# Side-chain recognition between a minibinder and an IclR-type domain protein

Target, an HTH iclR-type domain-containing protein from Alphaproteobacteria: MFWRALEQLHHWERENLPGADTAVGNEVLVWLLKSKSRPRPLKDLYRSSRFSEPTIRNCLKEFATLGFASIVSNGHDMRSRFALATPKLEVTVAEYRQRFQQVAELARAEAATRPSTSLPPQNSDVPGG

Starting minibinder, 94 residues: MSELEKVIKELKGMSEEELEEVFFEARKGRFDIFLKALLVLIGAGLGDEAYEFVKDFAKDIDPDISEEELEKKVEKLKKEAIKAIKEAIKEVKK

Co-folded model of the target and the binder:
């Protein structure tokens, strides 16, 4: 039950979180989450990343096309651009957090049914959240 | 104190927002379902039970696994996950 729920969460991430199935996608996702909705210079990401600037740029364009990021220009050059998370990304991450909590509640319920653990359900551990 | 206990203690001292960043950072560039399992279990307060959950899963995937190979796989995955979480905590606290 726990492992099936975890697999379902994994599939949901691939379908709904941008870049979840690539290393560069996860790095860009994390970077955007740290910005909240405040614009951040793209050169800060390029400076901190192990990935090439063109690779990061292509990833960000995909995020923007899907509506997860806003890219704001301060000129003609990608070096002078800024990026921020959109409300769509924030809602998607909030849904991820909810789904993560549901899997955690399943884990608690399964642990509580084990005789040797004697782990009581914490508060109202209701399946489904 | 074990490395796992140290990680759990540090995570308990973090805000909900910081924990979310740590969980995303720990998964950066990784798609290992065992790492995800460990992160969920720690977040649920089940760090001590994590070995049993991981053992159950490994046996479900490979019922023919020897006990020696099972213990090695579980220990390796535990070490990798702990390392990833520690690195993620450092990145979040920058």
């Amino acid at each position: 039950m726990f492992w099936r729920a975890l697999e379902q969460l994994h599939h949901w991430e691939r379908e709904n979180l941008p870049g979840a199935d690539t290393a560069v996608g996860n790095e860009v996702l994390v970077w955007l989450l740290k910005s909240k909705s405040r614009p951040r210079p793209l050169k800060d990401l390029y400076r901190s990343s192990r990935f090439s600037e063109p690779t990061i740029r292509n990833c960000l364009k995909e995020f923007a096309t899907l509506g997860f990021a806003s890219i704001v220009s301060n000129g003609h050059d990608m070096r002078s651009r800024f990026a921020l998370a959109t409300p769509k990304l924030e809602v998607t991450v909030a849904e991820y957090r909810q789904r993560f909590q549901q899997v955690a509640e399943l884990a608690r319920a399964e642990a509580a049914t084990r005789p040797s653990t004697s782990l009581p359900p914490q508060n109202s551990d209701v399946p489904g959240g | 104190m074990s490395e796992l206990e140290k990680v759990i203690k540090e995570l308990k001292g973090m805000s909900e927002e910081e924990l979310e960043e740590v969980f995303f950072e720990a998964r950066k560039g990784r798609f290992d379902i065992f790492l995800k399992a460990l992160l969920v279990l720690i977040g649920a307060g089940l760090g001590d039970e994590a070995y049993e959950f991981v053992k159950d899963f490994a046996k479900d995937i490979d019922p023919d696994i020897s006990e020696e190979e099972l213990e090695k796989k579980v220990e390796k995955l535990k070490k990798e996950a702990i390392k990833a979480i520690k690195e993620a905590i450092k990145e979040v606290k920058k």

The site was largely helical. In the starting complex, the binder's helix 2 lay against target Leu29, Leu33, Val93 and Tyr96, with Lys34 and Arg97 nearby. Helices 3 and 4 covered target Phe2, Trp3 and the stretch from Phe100 to Arg114. All structures and binding outcomes here were computed, and none was tested experimentally.

Each design was compared with the reference, the best design up to that point, beginning with the starting sequence.

## p.Asp56Asn

The model suggested that p.Asp56Asn hindered recognition of the target. Asp56, on binder helix 4, had formed a salt bridge with target Arg114, and the variant could not be placed reliably. Asparagine keeps the size of aspartate but lacks its charge, so the ion pair probably mattered.

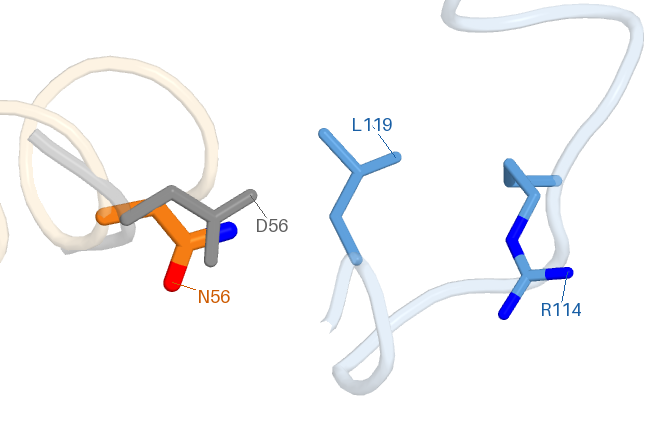
Binder p.Asp56Asn near target Arg114 and Leu119, with the old side chain gray, the new one orange and target residues blue. These views use one predicted model apiece and draw its polar contacts as dashes; some don't hold up in repeat predictions, and the text doesn't count them.

## p.Phe53Tyr

In predicted binding, the p.Phe53Tyr variant was impaired. Phe53, also on helix 4, had nestled among target Phe2, Ala107, Glu110, Ala111 and Arg114. With tyrosine, the binding mode became uncertain. The added hydroxyl may have been too bulky or too polar for this niche.

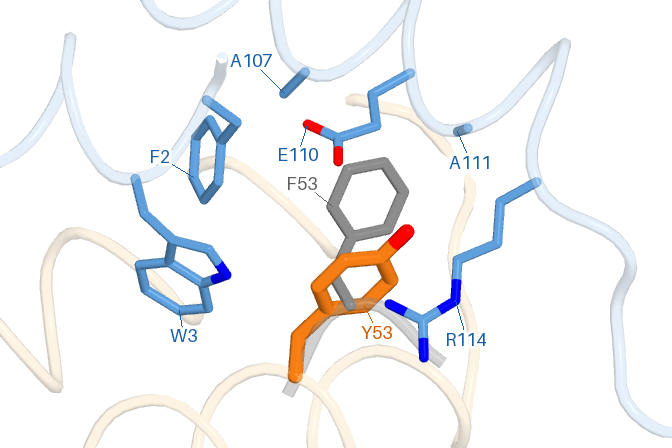
Binder p.Phe53Tyr among target Phe2, Trp3, Ala107, Glu110, Ala111 and Arg114.

## p.Phe24His

Following p.Phe24His, the binder was predicted to bind more weakly. From helix 2, Phe24 had reached a hydrophobic patch formed by target Leu29, Leu33, Val93 and Tyr96. The variant gave no dependable complex. Histidine's smaller, polar ring is costlier to remove from water and presumably suited this patch poorly.

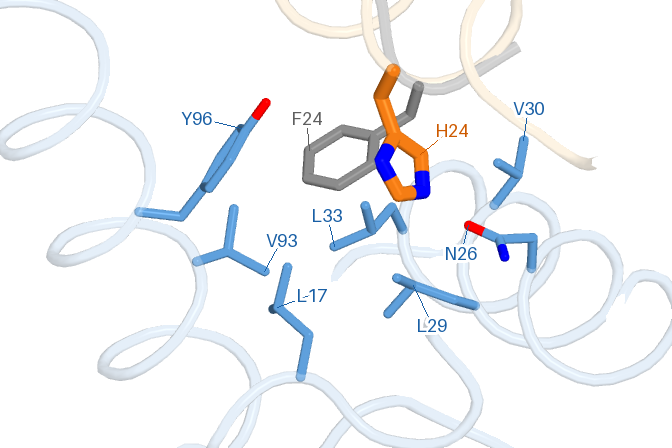
Binder p.Phe24His, overlaid on the reference pose, near target Leu29, Leu33, Val93 and Tyr96.

## p.Phe57Val

Relative to the reference, p.Phe57Val probably bound worse in the model. Phe57, on helix 4, had rested against target Trp3, and no convincing arrangement emerged with valine. A short, branched side chain may have failed to reach the indole ring, and valine also favors helices less.

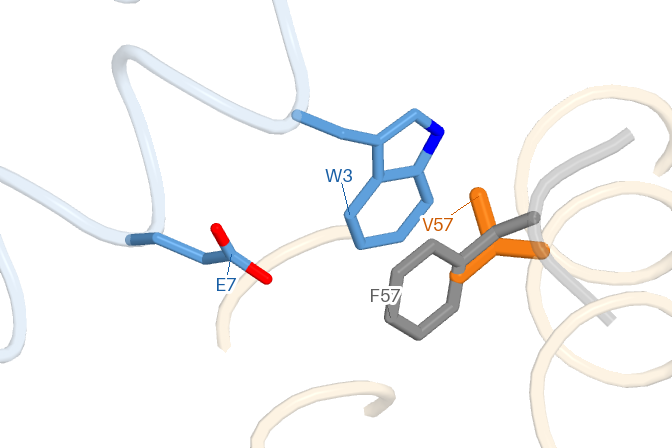
Binder p.Phe57Val near target Trp3 and Glu7.

## p.Leu46Phe

The p.Leu46Phe variant was expected to bind about as well as the reference. Leu46, in the loop after helix 3, had touched target Ala107, Arg108 and Ala111. Phenylalanine kept the first two but lost Ala111, while binder Phe53 lost target Glu110. The loop apparently accommodated a ring without profiting from it, and leucine was retained.

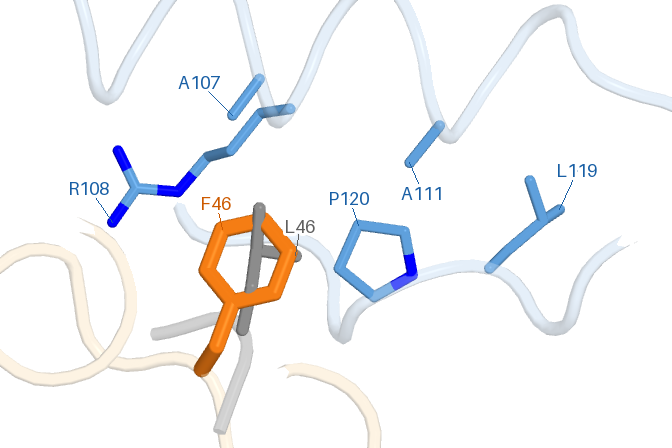
Binder p.Leu46Phe near target Ala107, Arg108 and Ala111.

## p.Phe57Ala

The computed verdict on p.Phe57Ala was detrimental. Alanine removed the ring that had met target Trp3, and the binder's placement again became doubtful. Because alanine favors helices, the two mutations at this position together pointed to lost bulk as the likelier cause.

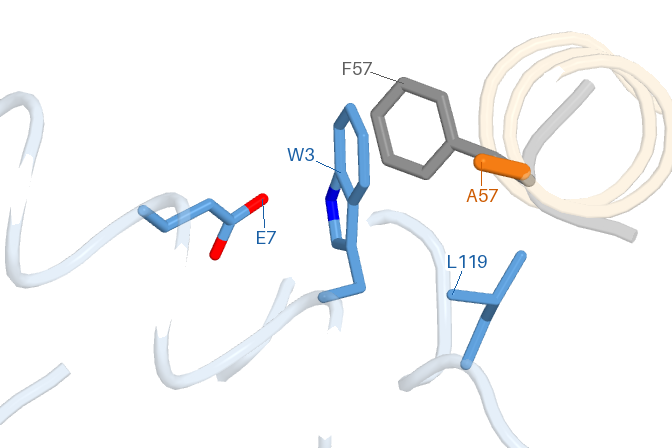
Binder p.Phe57Ala near target Trp3 and Glu7.

## p.Phe24Lys/p.Asp56Leu

The model suggested that p.Phe24Lys/p.Asp56Leu weakened recognition. Lysine brought a charge to the hydrophobic patch around target Leu29 and Tyr96, while leucine removed the charge that had paired with target Arg114. No reliable complex resulted. Either change could have been responsible, since both positions had already proved sensitive.

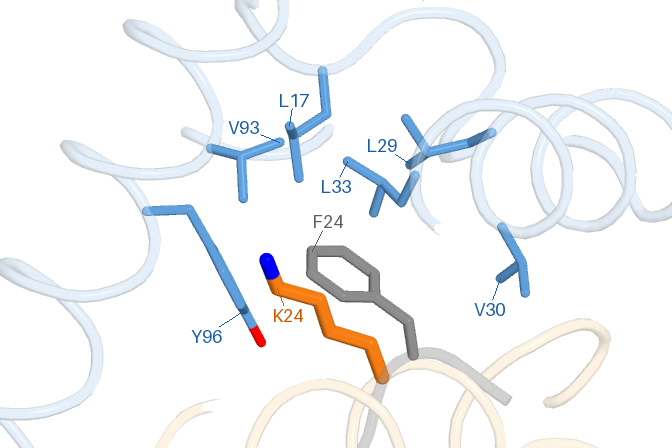
Binder p.Phe24Lys, overlaid on the reference pose, near target Leu29, Leu33, Val93 and Tyr96.

## p.Glu20Gln/p.Glu25Leu

Predicted binding improved in the p.Glu20Gln/p.Glu25Leu variant, which became the reference. Both residues lay on helix 2, where Glu20 had formed a salt bridge with target Arg97 and Glu25 another with target Lys34. Gln20 instead hydrogen-bonded to Arg97 and to the backbone of target Val93. Leu25 met target Val30, as did binder Glu21, although some loop contacts were lost.

Exposed ion pairs often contribute little because water competes for both partners, so exchanging them for hydrogen bonds and nonpolar contact may have been favorable. The two mutations' shares could not be separated.

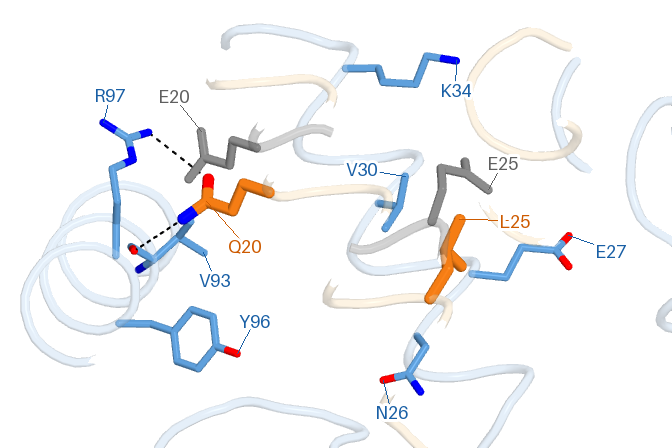
Binder p.Glu20Gln/p.Glu25Leu near target Val30, Lys34, Val93 and Arg97.

## p.Gln20Met

Following p.Gln20Met, the binder was predicted to bind much more strongly, and this design became the reference. Methionine gave up glutamine's hydrogen bonds and lay against target Tyr96, Arg97 and Phe100. Elsewhere, binder Glu21 gained a salt bridge with target Lys34, and binder Arg27 a hydrogen bond to target Asn26.

A flexible thioether fits well against aromatic rings and the aliphatic stem of arginine. Despite the nearby charge, this part of the target seemed to reward nonpolar contact most.

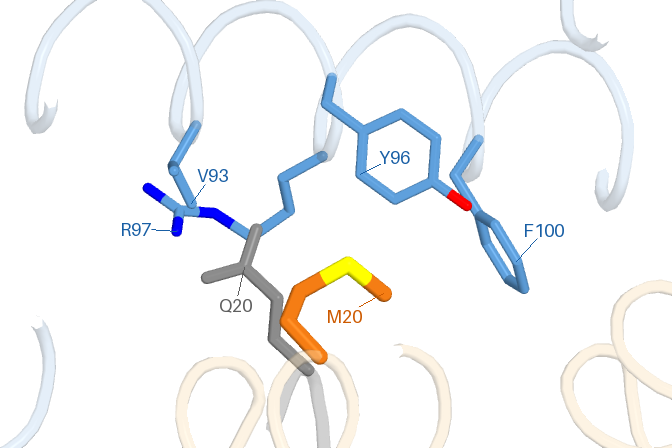
Binder p.Gln20Met beside target Val93, Tyr96, Arg97 and Phe100.

## p.Lys36Arg

Relative to the reference, p.Lys36Arg probably bound about the same in the model. Lys36, on helix 3, had hydrogen-bonded to target His10 and paired with target Glu13. Arginine kept the salt bridge but lost the hydrogen bond, while binder Arg27 and Ile33 gained contacts with target Tyr96 and Trp3, respectively. Either cation appeared to serve, and lysine stayed.

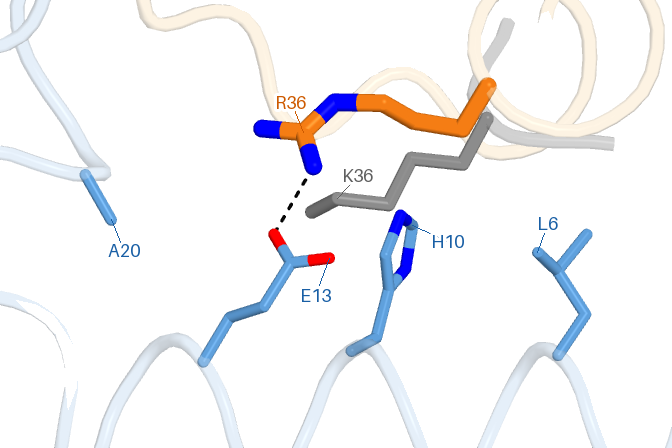
Binder p.Lys36Arg near target Leu6, His10 and Glu13.

## p.Phe53Met

The p.Phe53Met variant was expected to bind more strongly than the reference and replaced it. In that reference, Phe53 had touched target Phe2, Glu110, Ala111 and Arg114. Methionine kept these partners and also reached Trp3 and Ala107. Binder Gly29 gained a backbone hydrogen bond to target Asn26, while binder Arg27 lost its bond to that residue.

Taken with the tyrosine result, this suggested a niche better filled by a pliable nonpolar chain than by a rigid ring.

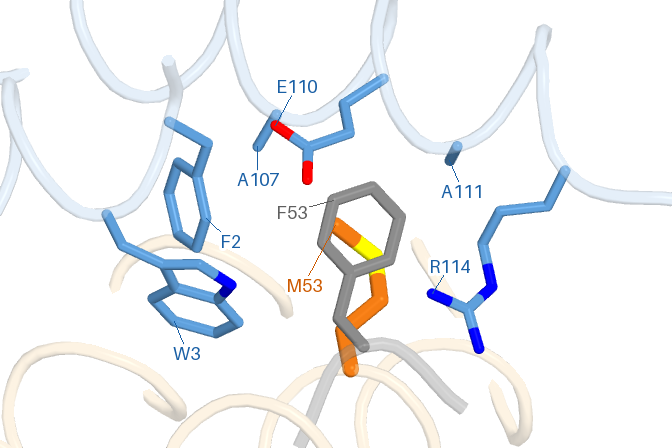
Binder p.Phe53Met among target Phe2, Trp3, Ala107, Glu110, Ala111 and Arg114.

## p.Leu25Ile

The computed verdict on p.Leu25Ile was strongly detrimental. Leu25 had lain against target Glu27 and Val30, whereas isoleucine reached only Val30. Binder Gly29 lost its backbone bond to target Asn26, although Arg27 regained its own, and binder Phe31 lost target Ala20. Branching close to the backbone may have disturbed helix 2 and the following loop, but these modest shifts did not fully explain so large a decline.

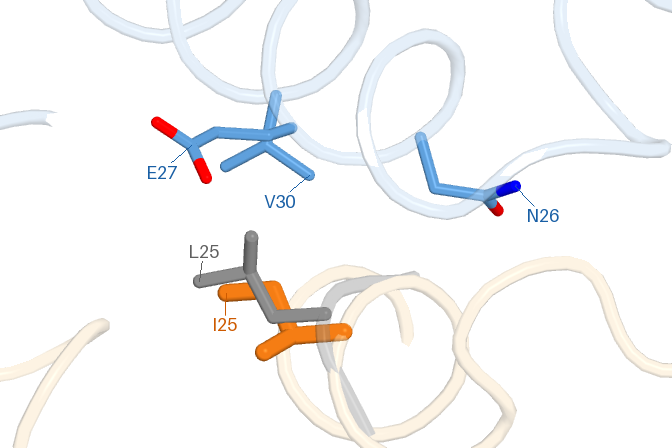
Binder p.Leu25Ile near target Asn26, Glu27 and Val30.

## p.Asp56Tyr

The model suggested that p.Asp56Tyr hindered recognition. Tyrosine only grazed target Arg114, where aspartate had made a salt bridge. Binder Glu16 also lost its ion pair with target Arg97, and new contacts from binder Val40 and Phe57 evidently did not compensate. Every replacement tried at position 56 had removed the negative charge, consistent with a preference for an acid.

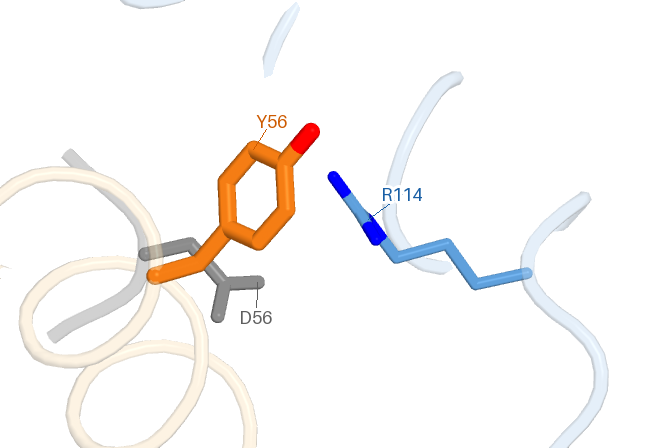
Binder p.Asp56Tyr beside target Arg114.

## p.Asp32Tyr

In predicted binding, the p.Asp32Tyr variant was severely impaired. Asp32, in the loop before helix 3, had only brushed target His10, yet the variant had no trustworthy docked position. Contacts did not explain this. Aspartate often stabilizes turns and helix starts, so it may have supported the binder's own shape.

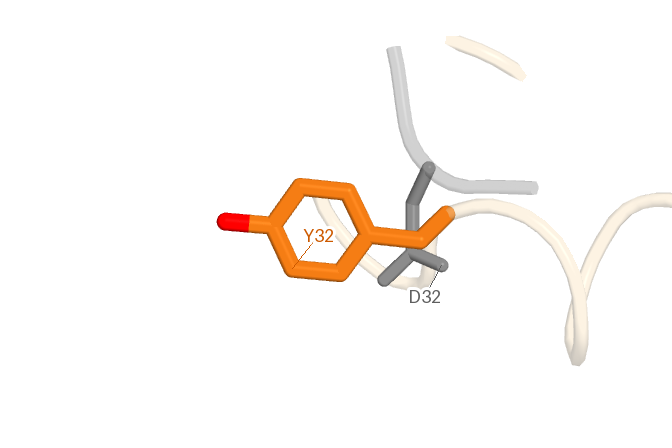
Binder p.Asp32Tyr, with no target residue close enough to be drawn.

## p.Val40Leu

Following p.Val40Leu, the binder was predicted to bind about as strongly as before. Val40, on helix 3, had touched target Phe2, Phe100, Val103 and Ala104, of which leucine kept only Val103. Binder Phe24 shifted its contacts, and binder Glu17 replaced Glu16 as the partner of target Arg97. The interface seemed to absorb the larger side chain by readjusting, and valine was kept.

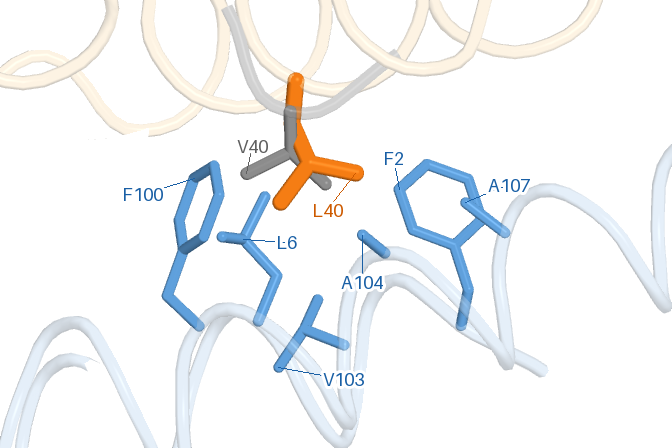
Binder p.Val40Leu near target Phe2, Phe100, Val103 and Ala104.

## p.Glu21Gln/p.Leu41Met

Relative to the reference, p.Glu21Gln/p.Leu41Met probably bound worse in the model. On helix 2, Gln21 still touched target Val30 but lost glutamate's salt bridge with target Lys34. On helix 3, Met41 kept leucine's contact with target Phe2 and added Trp3. Binder Gly29 also lost its backbone bond to target Asn26. The missing ion pair was a plausible cause, but neither mutation was examined alone.

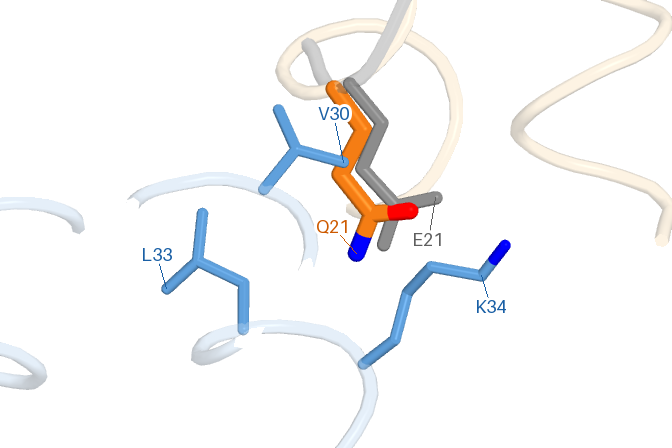
Binder p.Glu21Gln near target Val30, Leu33 and Lys34.

## The final design and the target's preferences

The best design carried p.Glu20Met/p.Glu25Leu/p.Phe53Met relative to the start. It was predicted to bind far better than the starting design, with a confidently modelled interface.

Final sequence: MSELEKVIKELKGMSEEELMEVFFLARKGRFDIFLKALLVLIGAGLGDEAYEMVKDFAKDIDPDISEEELEKKVEKLKKEAIKAIKEAIKEVKK

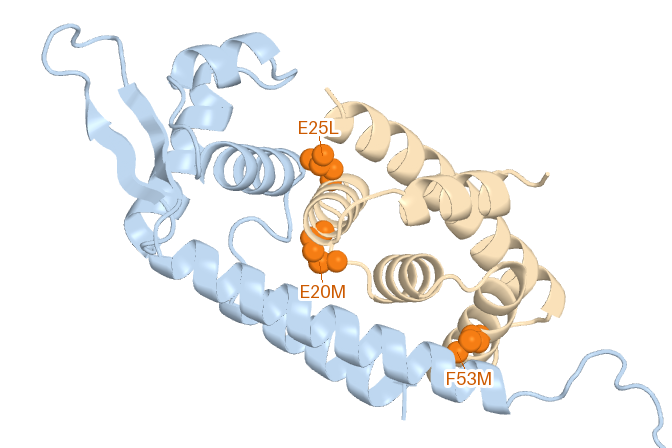
The final complex, with the target pale blue, the binder pale orange and the side chains that differ from the start as orange spheres.

The predictions favored nonpolar side chains of the right shape in two regions. On binder helix 2, these were Met20 against target Tyr96 and Phe100, Phe24 in the patch around target Leu29 and Leu33, and Leu25 beside target Val30. On helix 4, they were the flexible Met53 between target Phe2 and Ala111, and the large Phe57 against target Trp3.

Among charged binder residues, the predictions favored Asp56 opposite target Arg114, Asp32 in the loop and, less certainly, Glu21 beside target Lys34. Lysine or arginine served at position 36, opposite target Glu13, and positions 40 and 46 tolerated somewhat larger hydrophobic residues without gain. They disfavored polar residues at 24, isoleucine at 25, tyrosine at 32 or 53, loss of the acid at 56 and small side chains at 57.